The starting design is a nanobody (VHH) that rests all three CDR loops and part of its framework against the NinG protein of bacteriophage lambda.

Target sequence: MTQRAVNDICRETELAEGLGCISCGTKTAFAWHAGHYRTTAAAGHLRFTRFNIHLQCDVCNVYKSGNIEAYRTALVERYGEAAVLALENNNTPHRWTVEELKEIRLAALADLRALKKLEAA

Starting nanobody: QVQLVESGGGLVQAGGSLRLSCAASGFESKLYEMAWFRRAPGKEREFVAAIHLIAPTAFYTDSVKGRFTISRDHAKNTVSLQMNSLRPEDTAVYYCATWPLIRGGFYWGQGTRVTVSA

Folding the sequences together gives this model.
């Protein structure tokens, strides 16, 4: 529930901005995904960090296993290498409480509603 | 309207401390990170620190780890950067920024100047 809501606002925001796949740049895809730079399995503490989640096409996310090399190159171009290194080197564990998960879910759903409202205008 | 207002900059001698603050207003997004970037004379803007607004997750560039601390105040919707053990290399205009949920880029403040004399 919470991860789906966060993935949805990350994906839909970048689609609404006319961005393409973070890794390969394509603006046409069979399916669009919210691709995690550091996976939930490897970095559960970053699973709700928007900096870690960007639009990816199905080819890059699934068939190229995230296309991490191209992903990193694009993140460096967008945010600078210092920011990407800070993301890569953040290994401070965090245990998510029920209250945090609910707060994050409600925030993500509210942002998605706001995005849909802007599109209707 | 979205506004990010930085404050707390100034002139300080090496080894000194400053505390920067960023106040956000007019911002409808609820799920985002707040960040500090800086631009030194003749250089491009570079990342300093970021903090998640709901979880206490903070990120730092290597050159400021142990010296700078980013923090948030939920009640005031502000983010602060405590800068200790300042060095002349920290001289820059410091910008507060958000990872905006609607654009995929940043909203930026005007910046606050920090000058660290030898």
């Amino acid at each position: 529930m919470t991860q789906r809501a966060v993935n949805d606002i990350c994906r839909e925001t970048e689609l609404a901005e006319g961005l393409g796949c973070i890794s390969c740049g394509t603006k046409t895809a069979f399916a669009w995904h919210a691709g995690h730079y550091r996976t939930t399995a490897a970095a559960g503490h970053l699973r709700f960090t928007r900096f870690n989640i960007h639009l990816q096409c199905d080819v890059c996310n699934v068939y190229k296993s995230g296309n991490i090399e191209a992903y990193r190159t694009a993140l460096v171009e967008r945010y600078g290498e210092a920011a990407v290194l800070a993301l890569e080197n953040n290994n401070t564990p965090h245990r998510w409480t029920v209250e945090e998960l609910k707060e994050i879910r409600l925030a993500a759903l509210a942002d998605l509603r706001a995005l849909k409202k802007l599109e209707a205008a | 309207q979205v506004q990010l207002v930085e404050s707390g900059g100034g002139l300080v001698q090496a080894g000194g401390s400053l505390r920067l603050s960023c106040a956000a207003s007019g911002f409808e997004s609820k799920l985002y990170e707040m960040a500090w970037f800086r631009r030194a004379p003749g250089k491009e803007r570079e990342f300093v620190a970021a903090i998640h607004l709901i979880a206490p997750t903070a990120f730092y560039t290597d050159s400021v780890k142990g010296r700078f601390t980013i923090s948030r105040d939920h009640a005031k919707n502000t983010v602060s950067l405590q800068m200790n053990s300042l060095r002349p290399e920290d001289t820059a205009v410091y910008y507060c920024a958000t990872w905006p949920l609607i654009r995929g880029g940043f909203y930026w403040g005007q910046g606050t100047r920090v000058t660290v004399s030898a």

Every structure and outcome here is computed, and none is measured. Numbering is sequential along each chain, not by an antibody scheme.

CDR1 lies against target Ala107, Ala108 and Asp111. CDR2 spreads from target Leu46 and Asn90 to Trp96 and Ile104, while CDR3 reaches target Glu17, Phe51 and Tyr79. The binder's framework residue Phe47 covers target Ala82, Ala83 and Ala86. Each round mutates the parent, the best binder so far.

## Round 1

Binder Leu31 touches target Ala107 and Ala108, Ala58 hydrogen-bonds through its backbone to target Asn90, Leu101 grazes target Arg50, and Phe106 meets target Tyr79. Could L31Y+A58S+L101V+F106L cost the binder some grip?

Prediction: Yes, the modelled grip loosens, and the parent stays. Tyr31 gains a hydrogen bond to the backbone of target Phe48, but Ser58 loses the Asn90 bond. That loss may contribute, though no mutation is isolated.

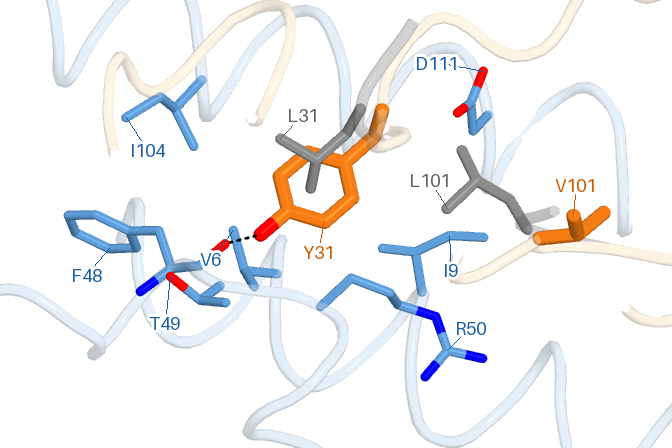
L31Y and L101V, with old side chains gray and new ones orange, beside target Val6, Ile9, Phe48, Arg50, Ile104 and Asp111 in blue. Throughout, dashed lines are the polar contacts of just the one model drawn; the text follows the consensus of the predictions, so the two can differ.

## Round 2

Binder Thr57 only brushes target His45, Leu46 and Asn90. Would you expect T57I to hurt the interaction?

Prediction: No, it is expected to help, and T57I is carried forward. Ile57 settles against target His94, and binder Leu31 gains a backbone hydrogen bond to target Arg50. The larger, nonpolar side chain probably covers the histidine ring better.

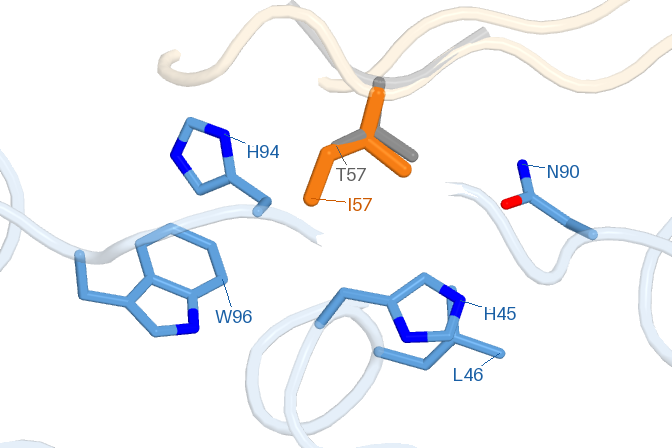
T57I among target His45, Leu46, Asn90, His94 and Trp96.

## Round 3

Binder Ile54 leans on target Glu103 and Ile104, and Leu101 now touches target Asp111. How does I54D+L101T change affinity?

Prediction: Computed affinity falls sharply, so the pair is dropped. No reliable pose emerges. One plausible cause is that aspartate removes nonpolar contact while bringing negative charge to an acidic target helix.

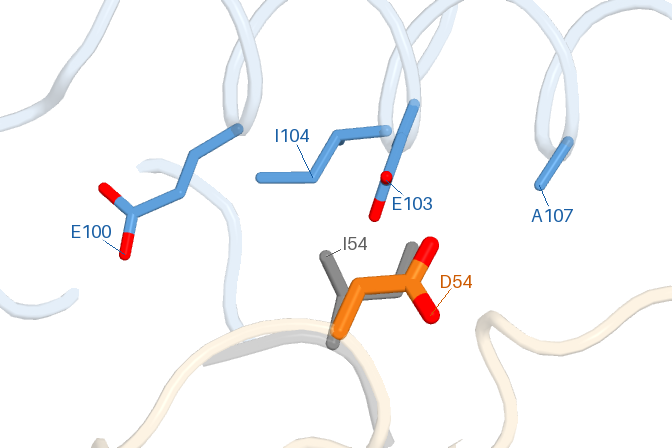
I54D beside target Glu100, Glu103, Ile104 and Ala107.

## Round 4

Binder Glu33 lies against target Thr49 and Arg50 and hydrogen-bonds to the backbone of Arg50 and Phe51. Does E33R undermine what the parent does well?

Prediction: Yes, predicted binding suffers badly, and Glu33 stays. The variant cannot be placed with confidence. Glutamate can accept hydrogen bonds from backbone amides, whereas arginine's side chain cannot and may also repel target Arg50.

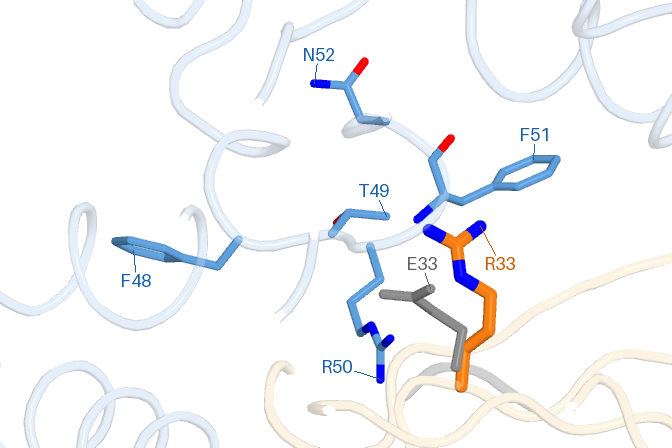
E33R laid onto the parent's pose, near target Phe48, Thr49, Arg50, Phe51 and Asn52.

## Round 5

Binder Phe59 nestles among target Leu46, Thr49, Ala86, Leu87 and Asn90. Binder Glu33, Ile54 and Phe106 meet the target around Arg50, Ile104 and Tyr79, respectively. Could E33P+I54W+F59W+F106L weaken the grip?

Prediction: Yes, the computed grip loosens greatly, and the parent stands. With no trustworthy pose, the cause is uncertain. Proline cannot reproduce glutamate's hydrogen bonds, and the tryptophans may be too bulky.

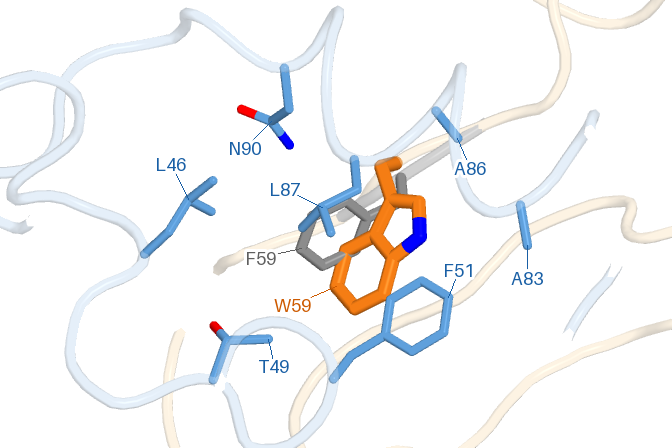
F59W laid onto the parent's pose, among target Leu46, Thr49, Phe51, Ala86, Leu87 and Asn90.

## Round 6

Binder Gly104 just skims target Glu17. Is G104D likely to hurt the interaction?

Prediction: No, the modelled interaction stays about the same, and the parent is retained. Asp104 makes no lasting target contact, which probably explains why its charge matters little.

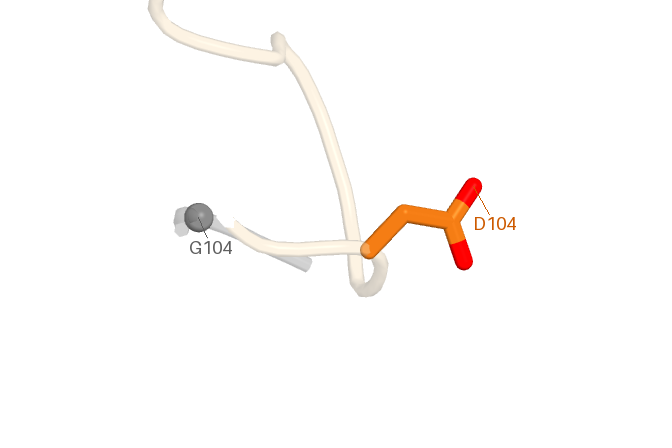
G104D, with the parent laid onto the new pose and no target residue close enough to draw.

## Round 7

Binder Leu101 rests on target Asp111, and Gly104 hardly reaches target Glu17. What does L101W+G104S do to affinity?

Prediction: It raises predicted affinity, and both mutations join the parent. Trp101 lies against target Ile9, Cys10, Thr13, Arg50 and Ile53, with a backbone hydrogen bond to Thr13. Ser104 bonds to target Glu17 through both backbone and side chain, and binder Tyr32 gains bonds to the target backbone at Ala107 and Ala108. Burying a broad ring and pairing a hydroxyl with a carboxylate could both help.

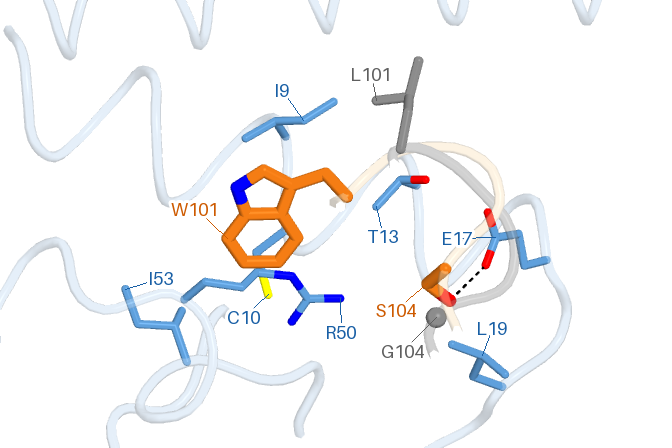
L101W+G104S, with the parent laid onto the new pose, near target Ile9, Cys10, Thr13, Glu17, Arg50 and Ile53.

## Round 8

Binder Ile54 contacts target Glu103 and Ile104, while Ile57 contacts target His94 and Trp96. Does I54L+I57V undermine the parent's fit?

Prediction: Yes, computed binding is far weaker, so both isoleucines stay. Leu54 keeps the same partners, and Val57 loses target Trp96. Precise shape may matter here, but these small contact changes hardly explain so large a drop.

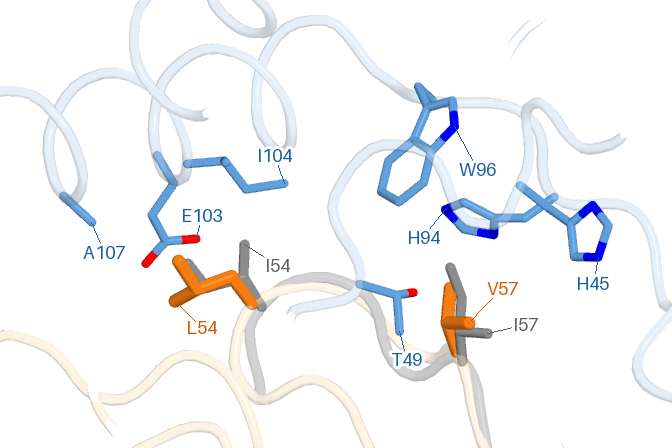
I54L+I57V beside target His94, Trp96, Glu103 and Ile104.

## Round 9

Binder Glu33 bonds to the target backbone at Arg50 and Phe51, Ile54 touches target Glu103 and Ile104, and Arg103 and Ser104 bond to target Glu17. Could E33Q+I54R+R103P+S104K cost some grip?

Prediction: Yes, the predicted grip loosens, and the set is discarded. Gln33 loses its hydrogen bonds, and the bonds to target Glu17 vanish. Lys104 forms a salt bridge with target Glu14 but sits near target Arg50 and Arg78. Lost bonds and repulsion plausibly outweigh the bridge.

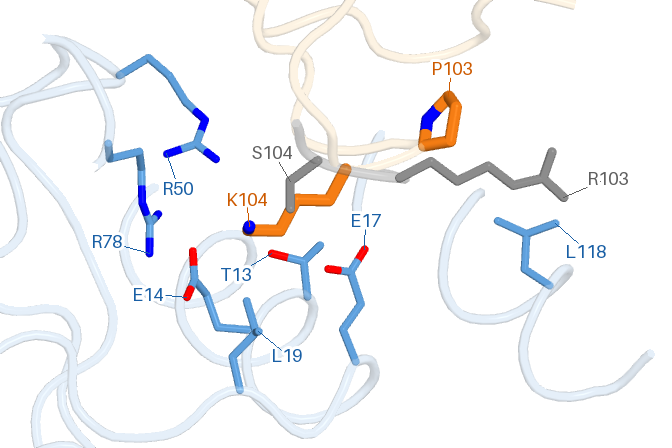
S104K and R103P near target Glu14, Glu17, Leu19, Arg50 and Arg78.

## Round 10

Binder Ala55 sits against target His94, Trp96 and Glu100. Would you expect A55G to harm the interaction?

Prediction: No, the computed interaction is about the same, and the parent stays. Gly55 only grazes target Trp96 and Glu100, and binder Leu31 takes over from Tyr32 at target Ala107 and Ala108. The alanine's methyl group appears dispensable.

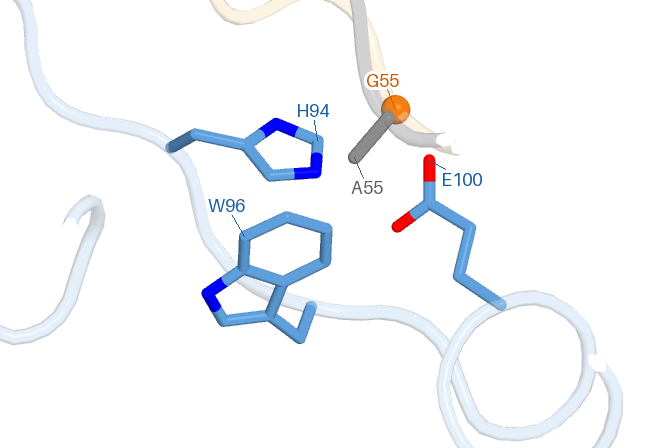
A55G beside target His94, Trp96 and Glu100.

## Round 11

Binder Ala55 sits by target Trp96, Trp99 covers target Arg50, Phe51 and Tyr79, Pro100 bonds through its backbone to target Arg50, and Trp101 occupies the patch around target Ile9. How does A55S+W99Q+P100L+W101L change affinity?

Prediction: Modelled affinity is roughly unchanged, and the parent remains. Gln99 keeps only target Arg50, while Leu101 touches target Ile9 and Ala108 and retains the backbone bond to Thr13. A new hydrogen bond from binder Tyr32 to target Phe48 may offset the lost rings.

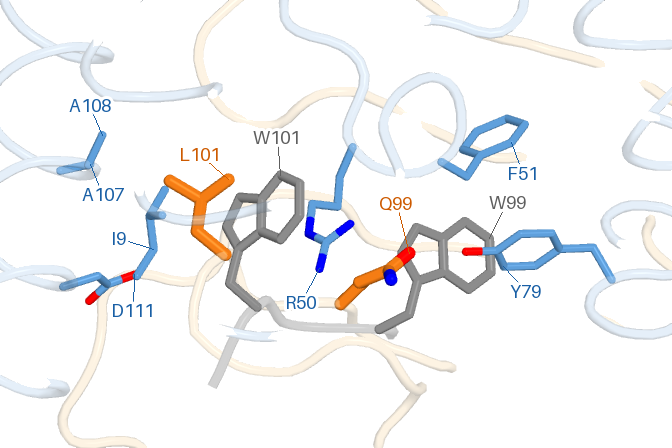
W101L and W99Q near target Ile9, Arg50, Phe51, Tyr79 and Ala108.

## Round 12

Binder Glu33 and His52 bond to the target backbone between Phe48 and Phe51, while Ile54 and Ala55 lie by target Ile104 and Trp96. Does E33D+H52V+I54V+A55F undermine this arrangement?

Prediction: Yes, expected binding drops steeply, and nothing is kept. Asp33 still bonds to target Arg50 but no longer to Phe51, and Val52 loses the bond to target Phe48. Aspartate's shorter reach and valine's lack of a polar group are possible causes.

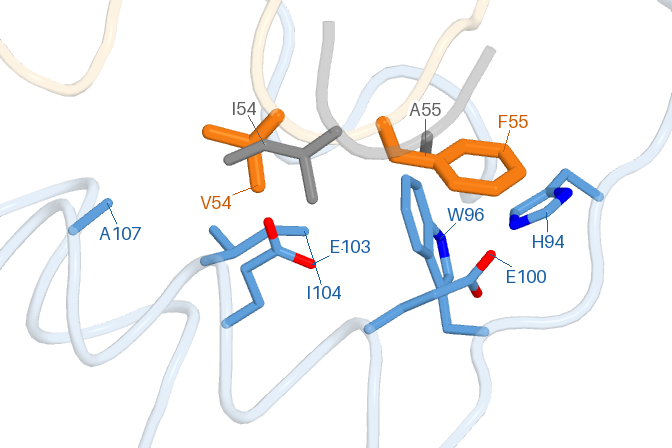
A55F and I54V beside target His94, Trp96, Glu100, Glu103 and Ile104.

## Round 13

Binder Tyr32 hydrogen-bonds to target Ala107, Ala108 and Asp111, and Phe106 touches target Arg78 and Tyr79. Could Y32R+F106W loosen the grip?

Prediction: No, the modelled grip stays much as before, and the parent is unchanged. Arg32 finds no steady partner, while Trp106 keeps target Tyr79. The tyrosine's bonds seem replaceable, perhaps by new contacts such as binder Leu31 on target Ala108.

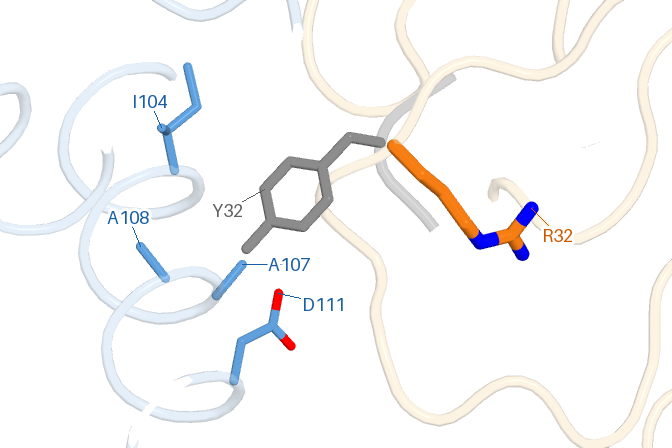
Y32R near target Ile104, Ala107, Ala108 and Asp111.

## Round 14

Binder Pro56 brushes target Glu100, Phe59 fills the pocket around target Leu46 and Leu87, Trp101 covers target Ile9 and its neighbours, and Phe106 meets target Arg78 and Tyr79. Is P56E+F59T+W101L+F106R likely to hurt?

Prediction: Yes, it is predicted to weaken binding and is set aside. Thr59 keeps only target Ala86 and Asn90, and Leu101 scarcely reaches target Thr13. Since W101L is tolerated among other mutations in round 11, the emptied Phe59 pocket is a reasonable suspect.

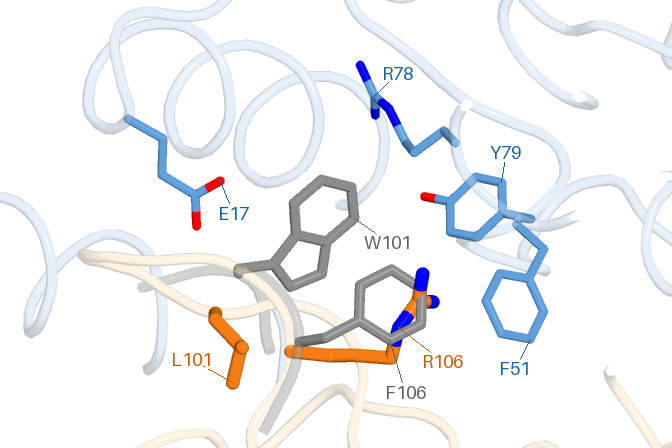
W101L and F106R, with the parent laid onto the new pose, near target Glu17, Phe51, Arg78 and Tyr79.

## Round 15

Binder Lys30 and Tyr32 contact the target helix around Ala107, Trp99 covers target Arg50, Phe51 and Tyr79, and Pro100 bonds to target Arg50. How does K30S+Y32A+W99L+P100L affect affinity?

Prediction: Computed affinity rises, and all four mutations are carried forward. Ser30 hydrogen-bonds to target Asp111 through backbone and side chain, and Ala32 touches target Arg50. Leu99 keeps the tryptophan's partners, and Leu100 keeps its backbone bond. Smaller side chains may let the loops seat more closely, though the credit cannot be divided.

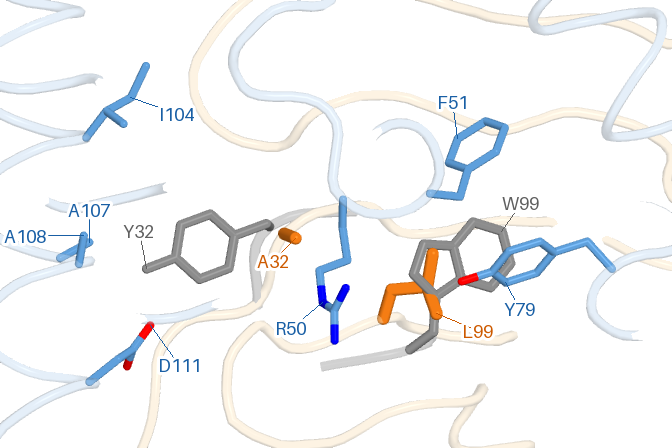
W99L and Y32A near target Arg50, Phe51, Tyr79, Ala107 and Asp111.

## Round 16

Binder Ile57 rests on target His94 and Trp96. Does I57W undermine what the parent has achieved?

Prediction: Yes, predicted binding is far weaker, and Ile57 stays. Trp57 adds contacts with target His45, Asn90 and Thr92, but binder Glu33 no longer lies snugly against target Arg50 and Phe51. The large ring probably shifts the binder at the expense of more valuable contacts.

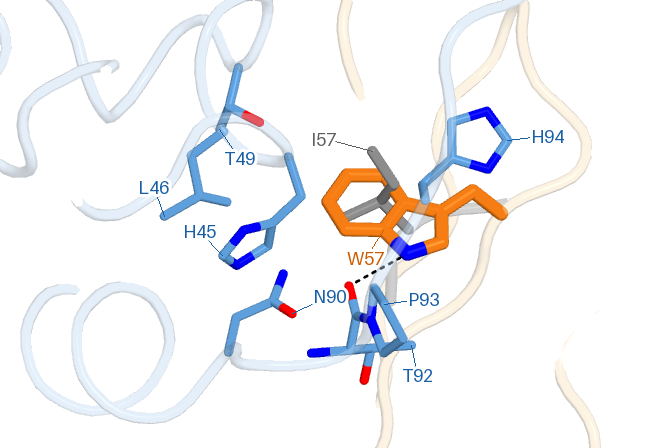
I57W among target His45, Leu46, Asn90, Thr92 and His94.

## Round 17

Binder Phe59 touches target Leu46, Thr49, Phe51, Ala86, Leu87 and Asn90, and Leu99 touches target Arg50, Phe51 and Tyr79. Could F59Y+L99D cost the binder some grip?

Prediction: Yes, the modelled grip loosens greatly, and the parent stands. Asp99 forms salt bridges with target Arg50 and Arg78 but leaves Phe51, while Tyr59 loses target Leu46 and Thr49. Binder Ser30 also loses its bonds to target Asp111. Burying polar groups here may cost more than the bridges repay.

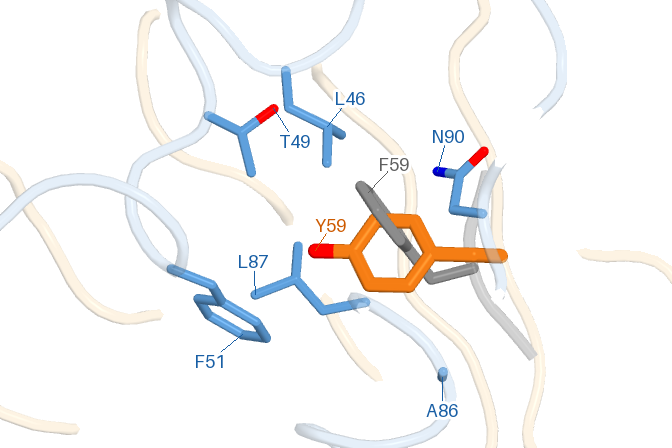
F59Y among target Leu46, Thr49, Phe51, Ala86, Leu87 and Asn90.

## Round 18

Binder Ile54 lies on target Glu100, Glu103 and Ile104, and Phe59 sits in its pocket by target Leu87. Would you expect I54N+F59S to hurt the interaction?

Prediction: Yes, the computed interaction is far weaker, and neither mutation is kept. Asn54 only skims the target helix, and Ser59 retains just target Asn90. Small polar side chains probably leave both nonpolar surfaces poorly covered.

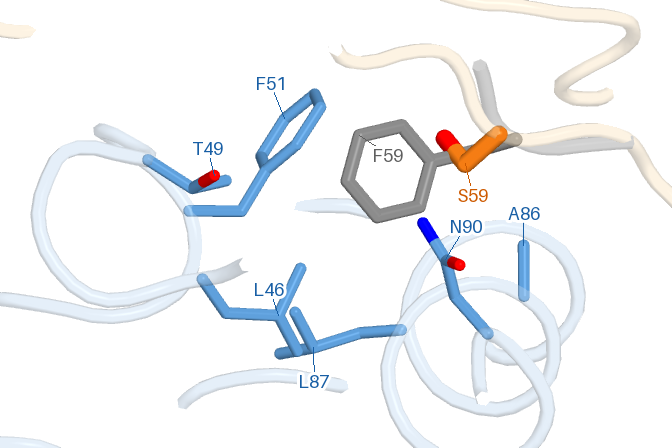
F59S among target Leu46, Thr49, Phe51, Ala86, Leu87 and Asn90.

## What the predictions favor

The best design comes from round 15. It carries K30S+Y32A+T57I+W99L+P100L+L101W+G104S, has a confidently modelled interface, and is predicted to bind far better than the start.

Final nanobody: QVQLVESGGGLVQAGGSLRLSCAASGFESSLAEMAWFRRAPGKEREFVAAIHLIAPIAFYTDSVKGRFTISRDHAKNTVSLQMNSLRPEDTAVYYCATLLWIRSGFYWGQGTRVTVSA

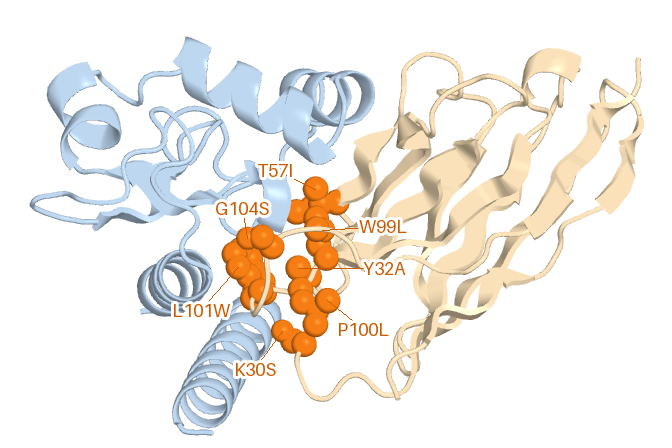
The final complex, with the target pale blue, the binder pale orange and side chains that differ from the start as orange spheres.

The predictions favor a binder that hydrogen-bonds to the target backbone around Phe48 and Arg50 through Glu33 and His52, with well-fitted nonpolar side chains nearby. Binder Ile57 suits target His94 and Trp96 better than threonine or tryptophan does. Binder Ile54, by target Ile104, and Phe59, by target Leu46 and Leu87, also look worth keeping: every variant replacing either fares worse, though neither is changed alone.

On evidence from combined mutations, the predictions also favor serines at binder positions 30 and 104, facing target Asp111 and Glu17, leucine at 99 against target Phe51 and Tyr79, and a large nonpolar residue at 101 near target Ile9. Binder position 32 tolerates change, and 55 accepts small residues.

They disfavor arginine at binder position 33, excess bulk at 57 and, less certainly, polar replacements at 54 or 59 and aspartate at 99. Added contacts or salt bridges bring no predicted gain in the variants that also disturb this core.